Target, a Bacteroidaceae anti-sigma factor antagonist: MNVAIIQNGEETVAKVDGRLDTLSATELGDSLSAYTCTPQINLVLDCSGLEYISSAGLRILLMLHKSIVSKKGKFILRHLNPEVKSVFDMTGFSQILTLE

Starting antibody Fv: VH: QVQLQQSDAELVKPGASVKISCKASGYTFTSYHMHWAKQKPEQGLEWIGYINPSNGKTKYNEKFKGKATLTADKSSSTAYMQLNSLTSEDSAVYFCKRPSPEHWGQGTTLTVSS VL: DIQMTQSPASLSVSVGETVTITCRASENIDILLAWYQQKQGKSPQLLVYAEEELADGVPSRFSGSGSGTQYSLKINSLQSEDFGSYYCQHTSRLPQTFGGGTRLEIK

This is the structural model for those sequences.
């Protein structure tokens, strides 16, 4: 999985490509740790290249969400393809995370 | 307001086929998969499969492959489940369901009787 | 397929008591578990998803817990409207299988 991070105005945008599974979930968490510790961060995941997500991937996203929200930040996922979005829908994560 | 309105109860003979409908309203039909479940009296629920209404792609529980065929009509916002070669084991209540936020149809009772 | 073993199969309790229903998965489902309530002749209604998240409108006397393969639904201070059937369901992968159900009856 590849992660590219850019600033876009007030948004920190992390573009994620490939599969979010057990190994890559750890890599994503590590890549974003500095941003999740930042108070009031506005973090966006651009998921347009995300092809697959596992239960471990969902857990890391939940962890990131809780960490960011606890510091008064915003965590937004954008551009999920329909098949990946269906996993969020089936598990109820669509009700926890902000999907745009 | 989200609603899933299913077709009326069916009484059919063994060997026949039936097509159950699920008409969606109150949301963008093509934005969510439509799931189907079977419930026999005093039994648990069984997941049958889903359809993506935007492109017609399906996933099935292996147990129901060949028994159930899922389709969707975008123009009428209606999902369909056809059940073939009916036997008494197919007698059940069938539900359509949209996941998260979750909404269920009211159920369609199918009775297969000689 | 992941098999879900739910217990007890039935339970007779009085209003005001606390009830715990358990569900065991044949493999790790990573908190991807839902609980449903179903009244006689009605559609199932979601109570809990993702292990501990309450669905909208569900009273706080309901709570979910667990991890790995072991999960529980707890109903504190049971009310008369809580009688009915309860099902767990994993959402970890396809097919999404249900537990066998627990029928909760008034004593």
């Amino acid at each position: 999985m590849n992660v590219a991070i850019i600033q876009n105005g007030e948004e920190t945008v992390a573009k994620v490509d490939g599969r979010l599974d057990t190994l890559s979930a750890t890599e994503l968490g590590d890549s974003l740790s500095a941003y999740t510790c930042t108070p009031q961060i506005n973090l966006v995941l651009d998921c347009s290249g995300l092809e697959y997500i596992s239960s471990a991937g969902l857990r890391i996203l939940l962890m990131l969400h809780k960490s960011i929200v606890s510091k008064k930040g915003k965590f937004i996922l954008r551009h999920l393809n329909p098949e990946v979005k269906s996993v969020f829908d089936m598990t109820g994560f669509s009700q926890i995370l902000t999907l745009e | 307001q989200v609603q899933l309105q299913q077709s009326d109860a069916e009484l059919v003979k063994p060997g026949a086929s039936v097509k159950i409908s699920c008409k969606a309203s109150g949301y963008t039909f093509t934005s969510y998969h439509m799931h189907w479940a079977k419930q026999k009296p005093e039994q648990g629920l069984e997941w049958i499969g889903y359809i993506n209404p935007s492109n017609g792609k399906t996933k099935y529980n292996e147990k129901f492959k060949g028994k159930a065929t899922l389709t969707a009509d975008k123009s009428s916002s209606t999902a369909y489940m056809q059940l073939n070669s009916l036997t008494s084991e197919d007698s059940a209540v069938y539900f359509c369901k949209r996941p998260s936020p979750e909404h269920w149809g009211q159920g369609t009772t199918l009775t297969v009787s000689s | 397929d992941i098999q879900m073993t739910q217990s007890p199969a039935s339970l007779s309790v009085s209003v005001g008591e606390t009830v715990t229903i358990t569900c065991r998965a044949s493999e790790n489902i990573d908190i991807l578990l839902a609980w449903y309530q179903q009244k006689q002749g009605k559609s199932p209604q979601l109570l809990v998803y993702a292990e501990e998240e309450l669905a909208d409108g569900v009273p706080s006397r309901f709570s979910g817990s667990g991890s790995g393969t072991q999960y529980s639904l707890k109903i504190n201070s049971l009310q008369s409207e809580d009688f009915g059937s309860y099902y767990c369901q994993h959402t970890s992968r396809l097919p999404q299988t249900f537990g066998g159900g627990t029928r909760l009856e008034i004593k």

Binder residues carry H: or L: for the heavy or light chain, target residues have no prefix, and numbering is sequential along each chain.

The site was almost entirely helical. The light chain covered a largely nonpolar patch formed by L58, M90, T91, G92, F93 and I96, with salt bridges from L:D30 to R59 and from L:E52 to K66. The heavy chain shared M90 and met the more polar E83, S86, D89 and Q95. All structures and outcomes here were computed, not measured, with each effect coming from a comparison of predicted interfaces.

## Variant 1: H:52 and H:101

H:N52->H / H:P101->S changed a CDR-H2 asparagine that grazed P82 and E83 and a CDR-H3 proline that rested on Q95. In silico the variant was about level with the starting design, which remained the current lead. The histidine lay against P82 and the serine hydrogen-bonded to Q95, while H:S31 reached K85 and H:Y32 reached D89. H:S100 lost its own bond to Q95, so the gains may partly have been an exchange.

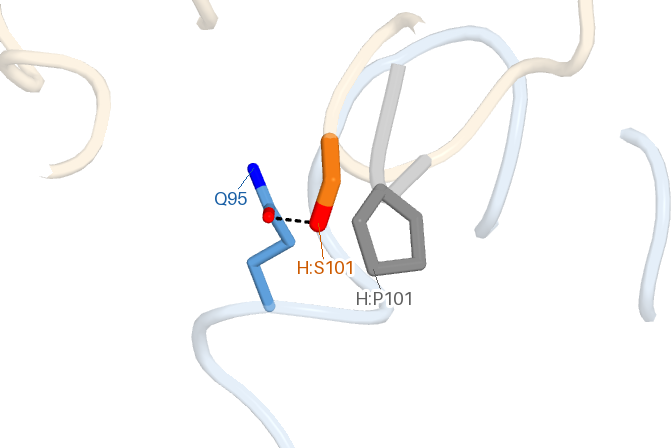
H:P101->S beside Q95, with the old side chain gray, the new one orange and the target blue. The close-ups each come from a single predicted structure, whose polar contacts are dashed; the text goes by what most predictions agree on, which may be fewer bonds.

## Variant 2: L:49

L:Y49->W enlarged a framework tyrosine lying across G92, Q95 and I96. It underperformed the current lead badly in silico, and no reliable pose emerged. Glycine lets a ring come close to the target backbone, probably leaving little room for an indole.

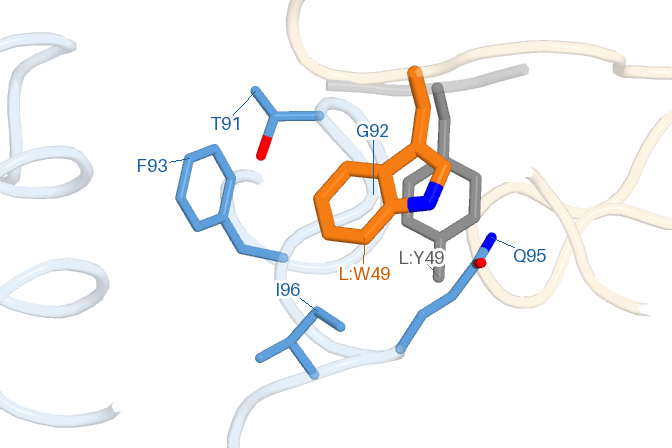
L:Y49->W with G92, Q95 and I96.

## Variant 3: H:101 and L:53

H:P101->D / L:E53->G replaced the proline on Q95 and a CDR-L2 glutamate that leaned on I96. The pair underperformed by a wide margin, leaving the modelled complex uncertain. A carboxylate near D89 or a looser CDR-L2 could have been responsible, but the two were not separated.

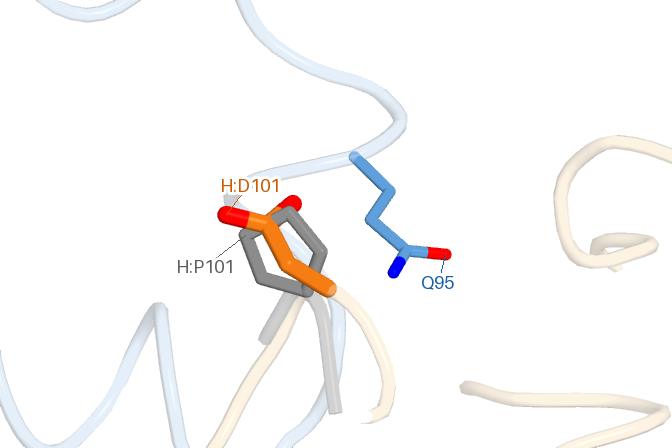
H:P101->D next to Q95.

## Variant 4: H:55 and L:55

H:N55->S / L:A55->E altered two residues with no consistent hold on the target. The computed result roughly matched the current lead, and the pair was not kept. L:E55 hydrogen-bonded to Q95 as H:S100 let go of it, perhaps an even trade here.

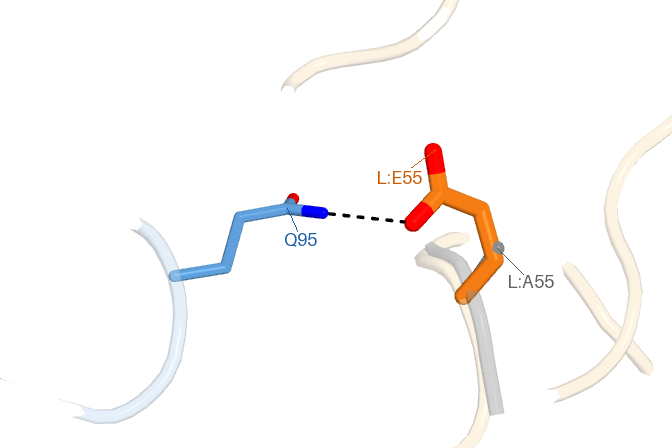
L:A55->E and the target's Q95.

## Variant 5: H:99 and L:53

In H:P99->A / L:E53->Y, the original proline sat against D89 and the glutamate against I96. This variant outperformed the starting design in silico and became the current lead. Both new residues kept the same partners. Tyrosine may cover an isoleucine better than a charged side chain does, and alanine may relax CDR-H3, but neither can be credited alone.

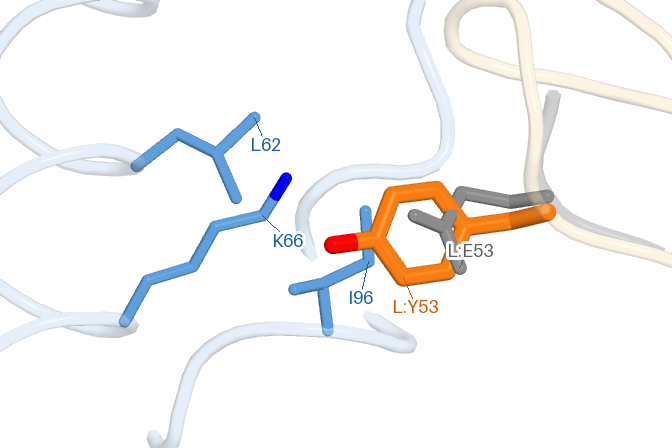
L:E53->Y among L62, K66 and I96.

## Variant 6: L:49

L:Y49->G removed the side chain spanning G92, Q95 and I96. The variant underperformed severely and could not be placed with confidence. Losing the ring presumably left that surface uncovered, and glycine may also have loosened the framework.

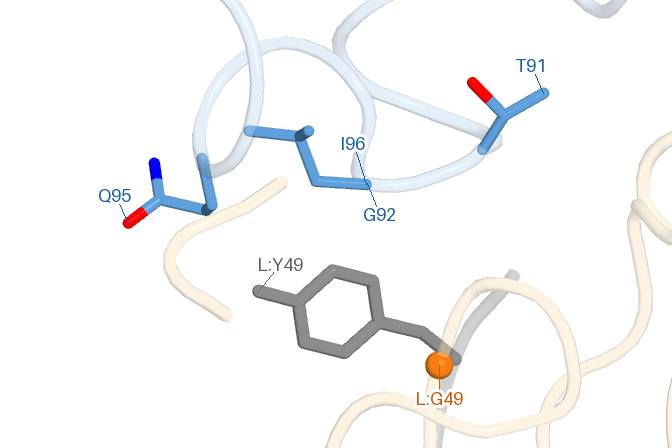
L:Y49->G laid onto the earlier design's pose, near G92, Q95 and I96.

## Variant 7: H:100

H:S100->L replaced a serine that touched D89 and hydrogen-bonded to Q95. In silico it greatly underperformed the current lead. Leucine lay against G92 and Q95 instead, without the hydrogen bond. This polar spot seemed to suit a small side chain better than a bulky hydrocarbon.

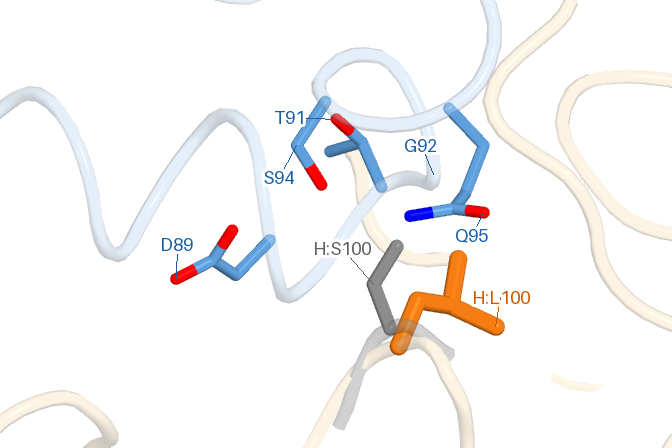
H:S100->L with D89, G92 and Q95.

## Variant 8: H:101 and L:32

H:P101->G / L:L32->N changed the proline on Q95 and a CDR-L1 leucine nestled among S55, L58, T91 and F93. Together they underperformed heavily. The glycine made no lasting contact and the asparagine only brushed the leucine's partners; H:S100 also lost its bond to Q95, though H:Y32 gained D89. An amide is plausibly a poor match for L58 and F93, but a more flexible CDR-H3 could share the blame.

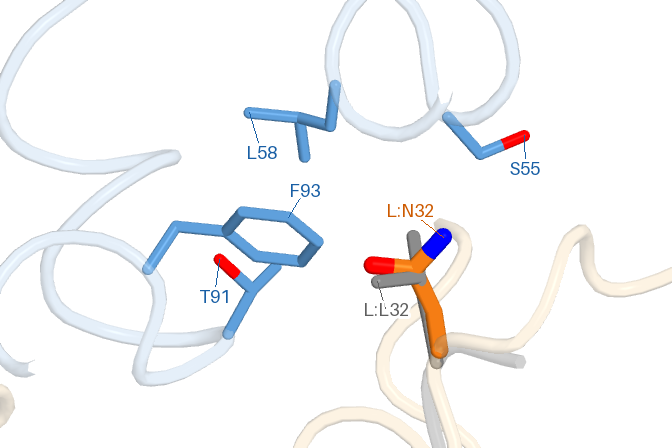
L:L32->N amid S55, L58, T91 and F93.

## Variant 9: L:49

L:Y49->L put an aliphatic side chain where the ring met G92, Q95 and I96. It underperformed in silico, though less sharply than glycine had. Leucine kept those partners. Elsewhere H:S100 gained a backbone hydrogen bond with D89 and contact with G92, L:Y53 reached K66, and H:H33 left S86. A branched side chain probably fitted this surface less well than the flat tyrosine, despite the added contacts.

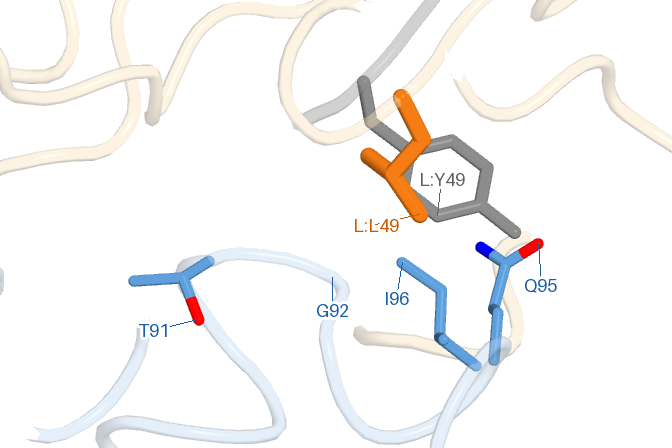
L:Y49->L beside G92, Q95 and I96.

## Variant 10: L:30 and L:32

L:D30->T / L:L32->S replaced the aspartate that bonded to S55 and paired with R59, along with the leucine contacting S55, L58, T91 and F93. The result underperformed the current lead by a long way, with no dependable pose. Giving up a charge pair and nonpolar bulk together was the likely cause, in unknown proportions.

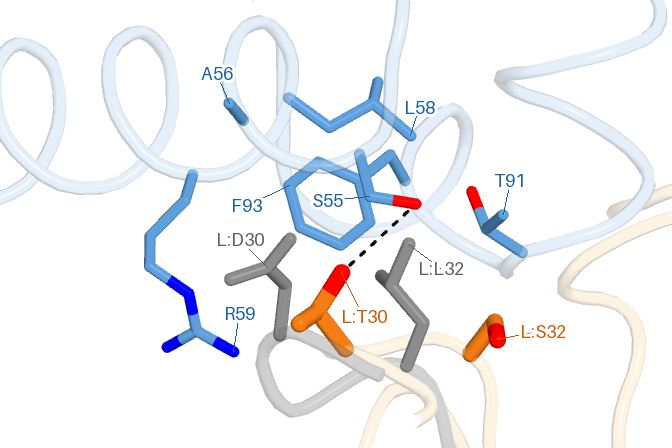
L:D30->T / L:L32->S with S55, L58, R59 and F93.

## Variant 11: L:55

L:A55->E, this time alone, lengthened an alanine that had no stable target contact. It outperformed the current lead in silico and was carried forward. The glutamate again took over from H:S100 in bonding to Q95, and a carboxylate may be the better partner for that amide. The tie in variant 4 could reflect either H:N55->S or the earlier background.

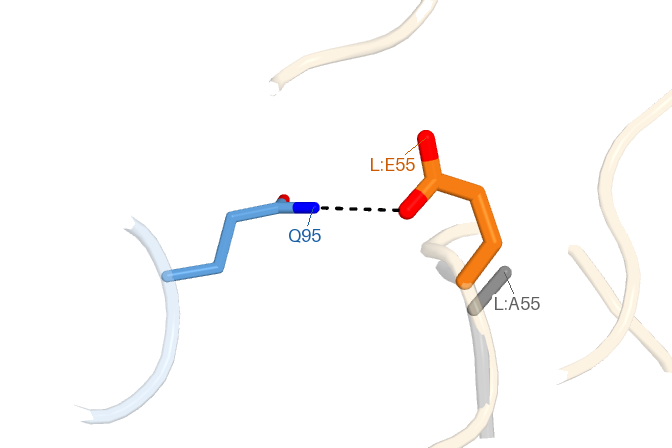
L:A55->E alongside Q95.

## Variant 12: L:50

L:A50->Y introduced a ring where a methyl group met F93. It underperformed drastically, and the prediction settled on no clear arrangement. With alanine already touching the target, there was probably no space for tyrosine.

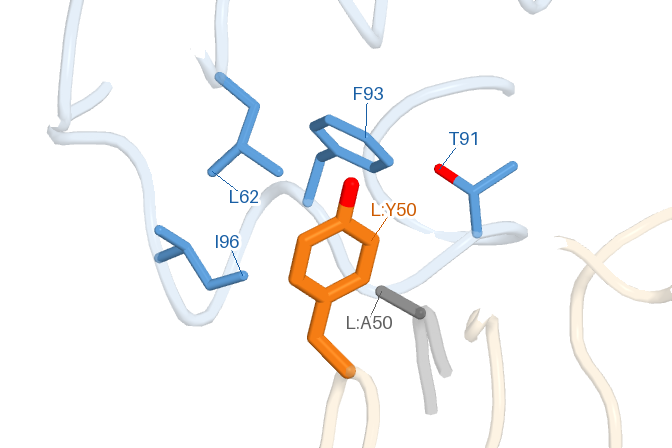
L:A50->Y near L62, F93 and I96.

## Variant 13: L:55 and L:92

L:E55->S / L:S92->V exchanged the glutamate bonded to Q95 and a CDR-L3 serine that skimmed S55. In silico, the pair underperformed. L:S55 no longer held Q95, which returned to H:S100; the valine still only skimmed the target's S55, and L:Q96 picked up M90. That fitted a useful role for the glutamate, although a cost from valine could not be excluded.

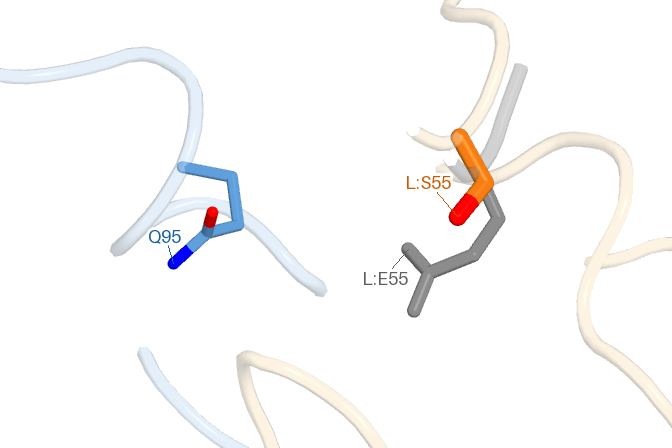
L:E55->S beside Q95.

## Variant 14: H:33 and L:49

H:H33->Y / L:Y49->S changed a CDR-H1 histidine, by then bonded to E83 and resting on S86, and the tyrosine over G92, Q95 and I96. The variant strongly underperformed and gave no trustworthy pose. The earlier L:49 mutations made the lost ring the natural suspect, but H:Y33 was never tested alone.

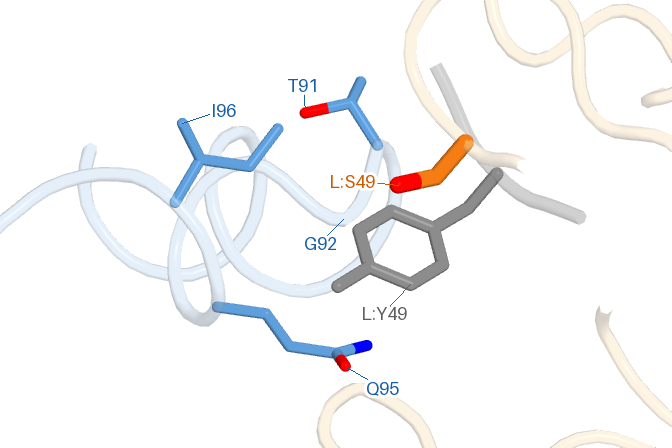
L:Y49->S with G92, Q95 and I96.

## Variant 15: H:33

H:H33->N shortened the same histidine, the partner of E83 and S86. This mutation outperformed in silico, giving a new current lead. Asparagine made only glancing contact with S86 and no bond to E83, while H:Y50 settled against M90. The contacts did not clearly explain the gain, though a smaller residue may have let its neighbours seat better.

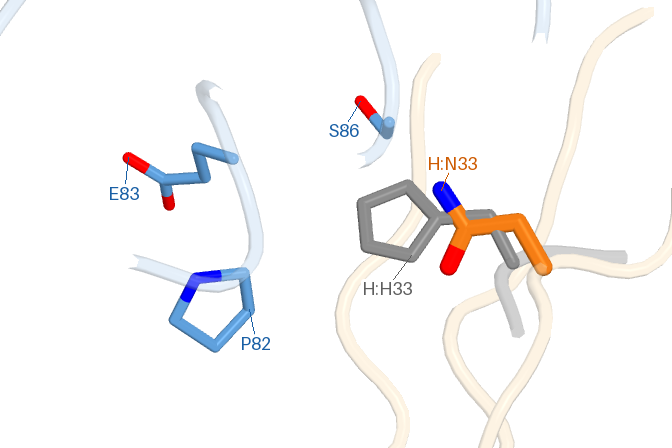
H:H33->N near P82, E83 and S86.

## Variant 16: L:50

L:A50->Y was applied to the new background, again replacing the alanine against F93. Once more it underperformed by a large margin, without a credible pose. The repeat suggested local crowding that the heavy-chain change did not relieve.

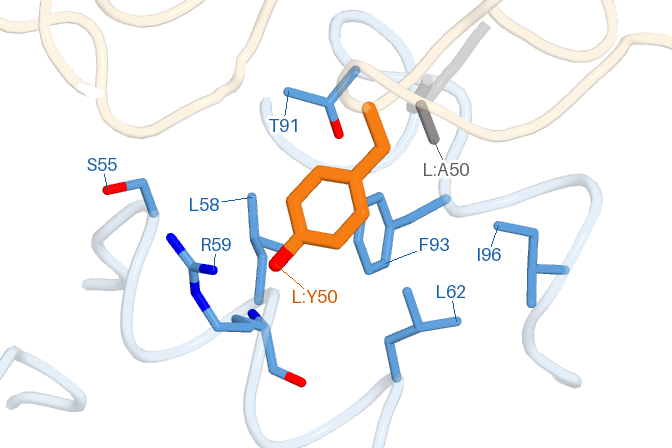
L:A50->Y among L58, L62, F93 and I96.

## Variant 17: L:31

L:I31->W enlarged a CDR-L1 isoleucine that scarcely reached L62. The variant underperformed the current lead in silico and was dropped. Tryptophan lay against R59, and L:Q96 gained contact with M90. These additions did not account for the loss, though the indole might have disturbed the arginine that L:D30 paired with.

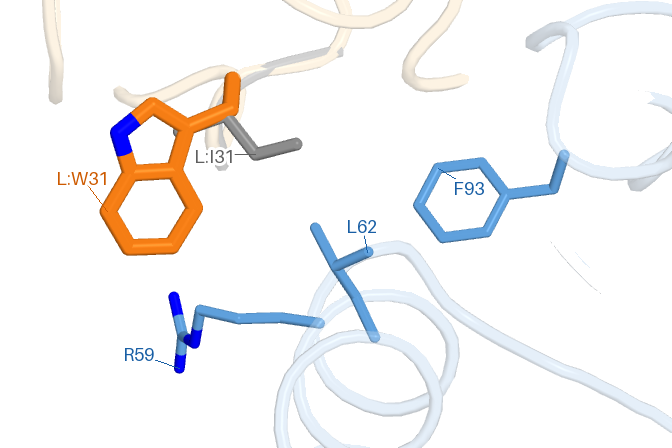
L:I31->W with R59, L62 and F93.

## The final design

The best design overall came from variant 15: VH: QVQLQQSDAELVKPGASVKISCKASGYTFTSYNMHWAKQKPEQGLEWIGYINPSNGKTKYNEKFKGKATLTADKSSSTAYMQLNSLTSEDSAVYFCKRASPEHWGQGTTLTVSS VL: DIQMTQSPASLSVSVGETVTITCRASENIDILLAWYQQKQGKSPQLLVYAEEYLEDGVPSRFSGSGSGTQYSLKINSLQSEDFGSYYCQHTSRLPQTFGGGTRLEIK

It carried H:H33->N / H:P99->A / L:E53->Y / L:A55->E and far outperformed the starting design in silico. Its interface was confidently predicted and included a salt bridge from H:K57 to E83.

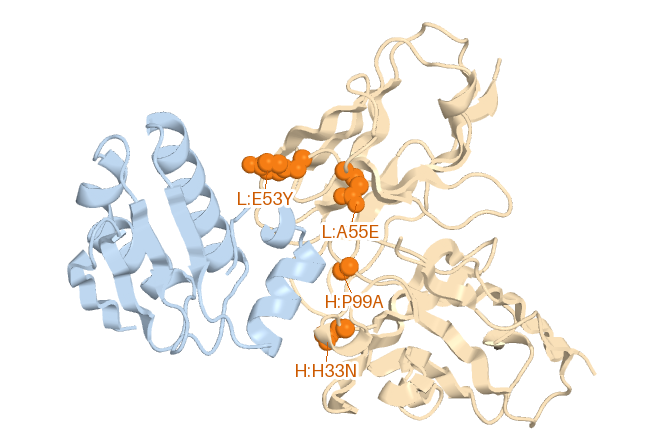
The final complex, with the target pale blue, the binder pale orange and side chains that differ from the start as orange spheres.

## What the target wants

The predictions favored a closely fitted light chain over the nonpolar patch: tyrosine at L:49 across G92, Q95 and I96, a small alanine at L:50 against F93, and, judging from paired mutations, leucine at L:32. Around it they favored acidic partners, with L:E55 bonding to Q95 and probably L:D30 pairing with R59. The L:E52 bridge to K66 and the cover of M90 by H:H35, L:T91 and L:L94 were present at both start and finish, but were never varied.

On the heavy chain they favored modest polar side chains, asparagine at H:33 and serine at H:100. Alanine at H:99 and tyrosine at L:53 were supported only as a pair, and no variant replacing H:P101 came out ahead. For predicted binding, the things to avoid were replacing L:Y49, adding bulk at L:50, H:100 or L:31, and probably making L:32 polar.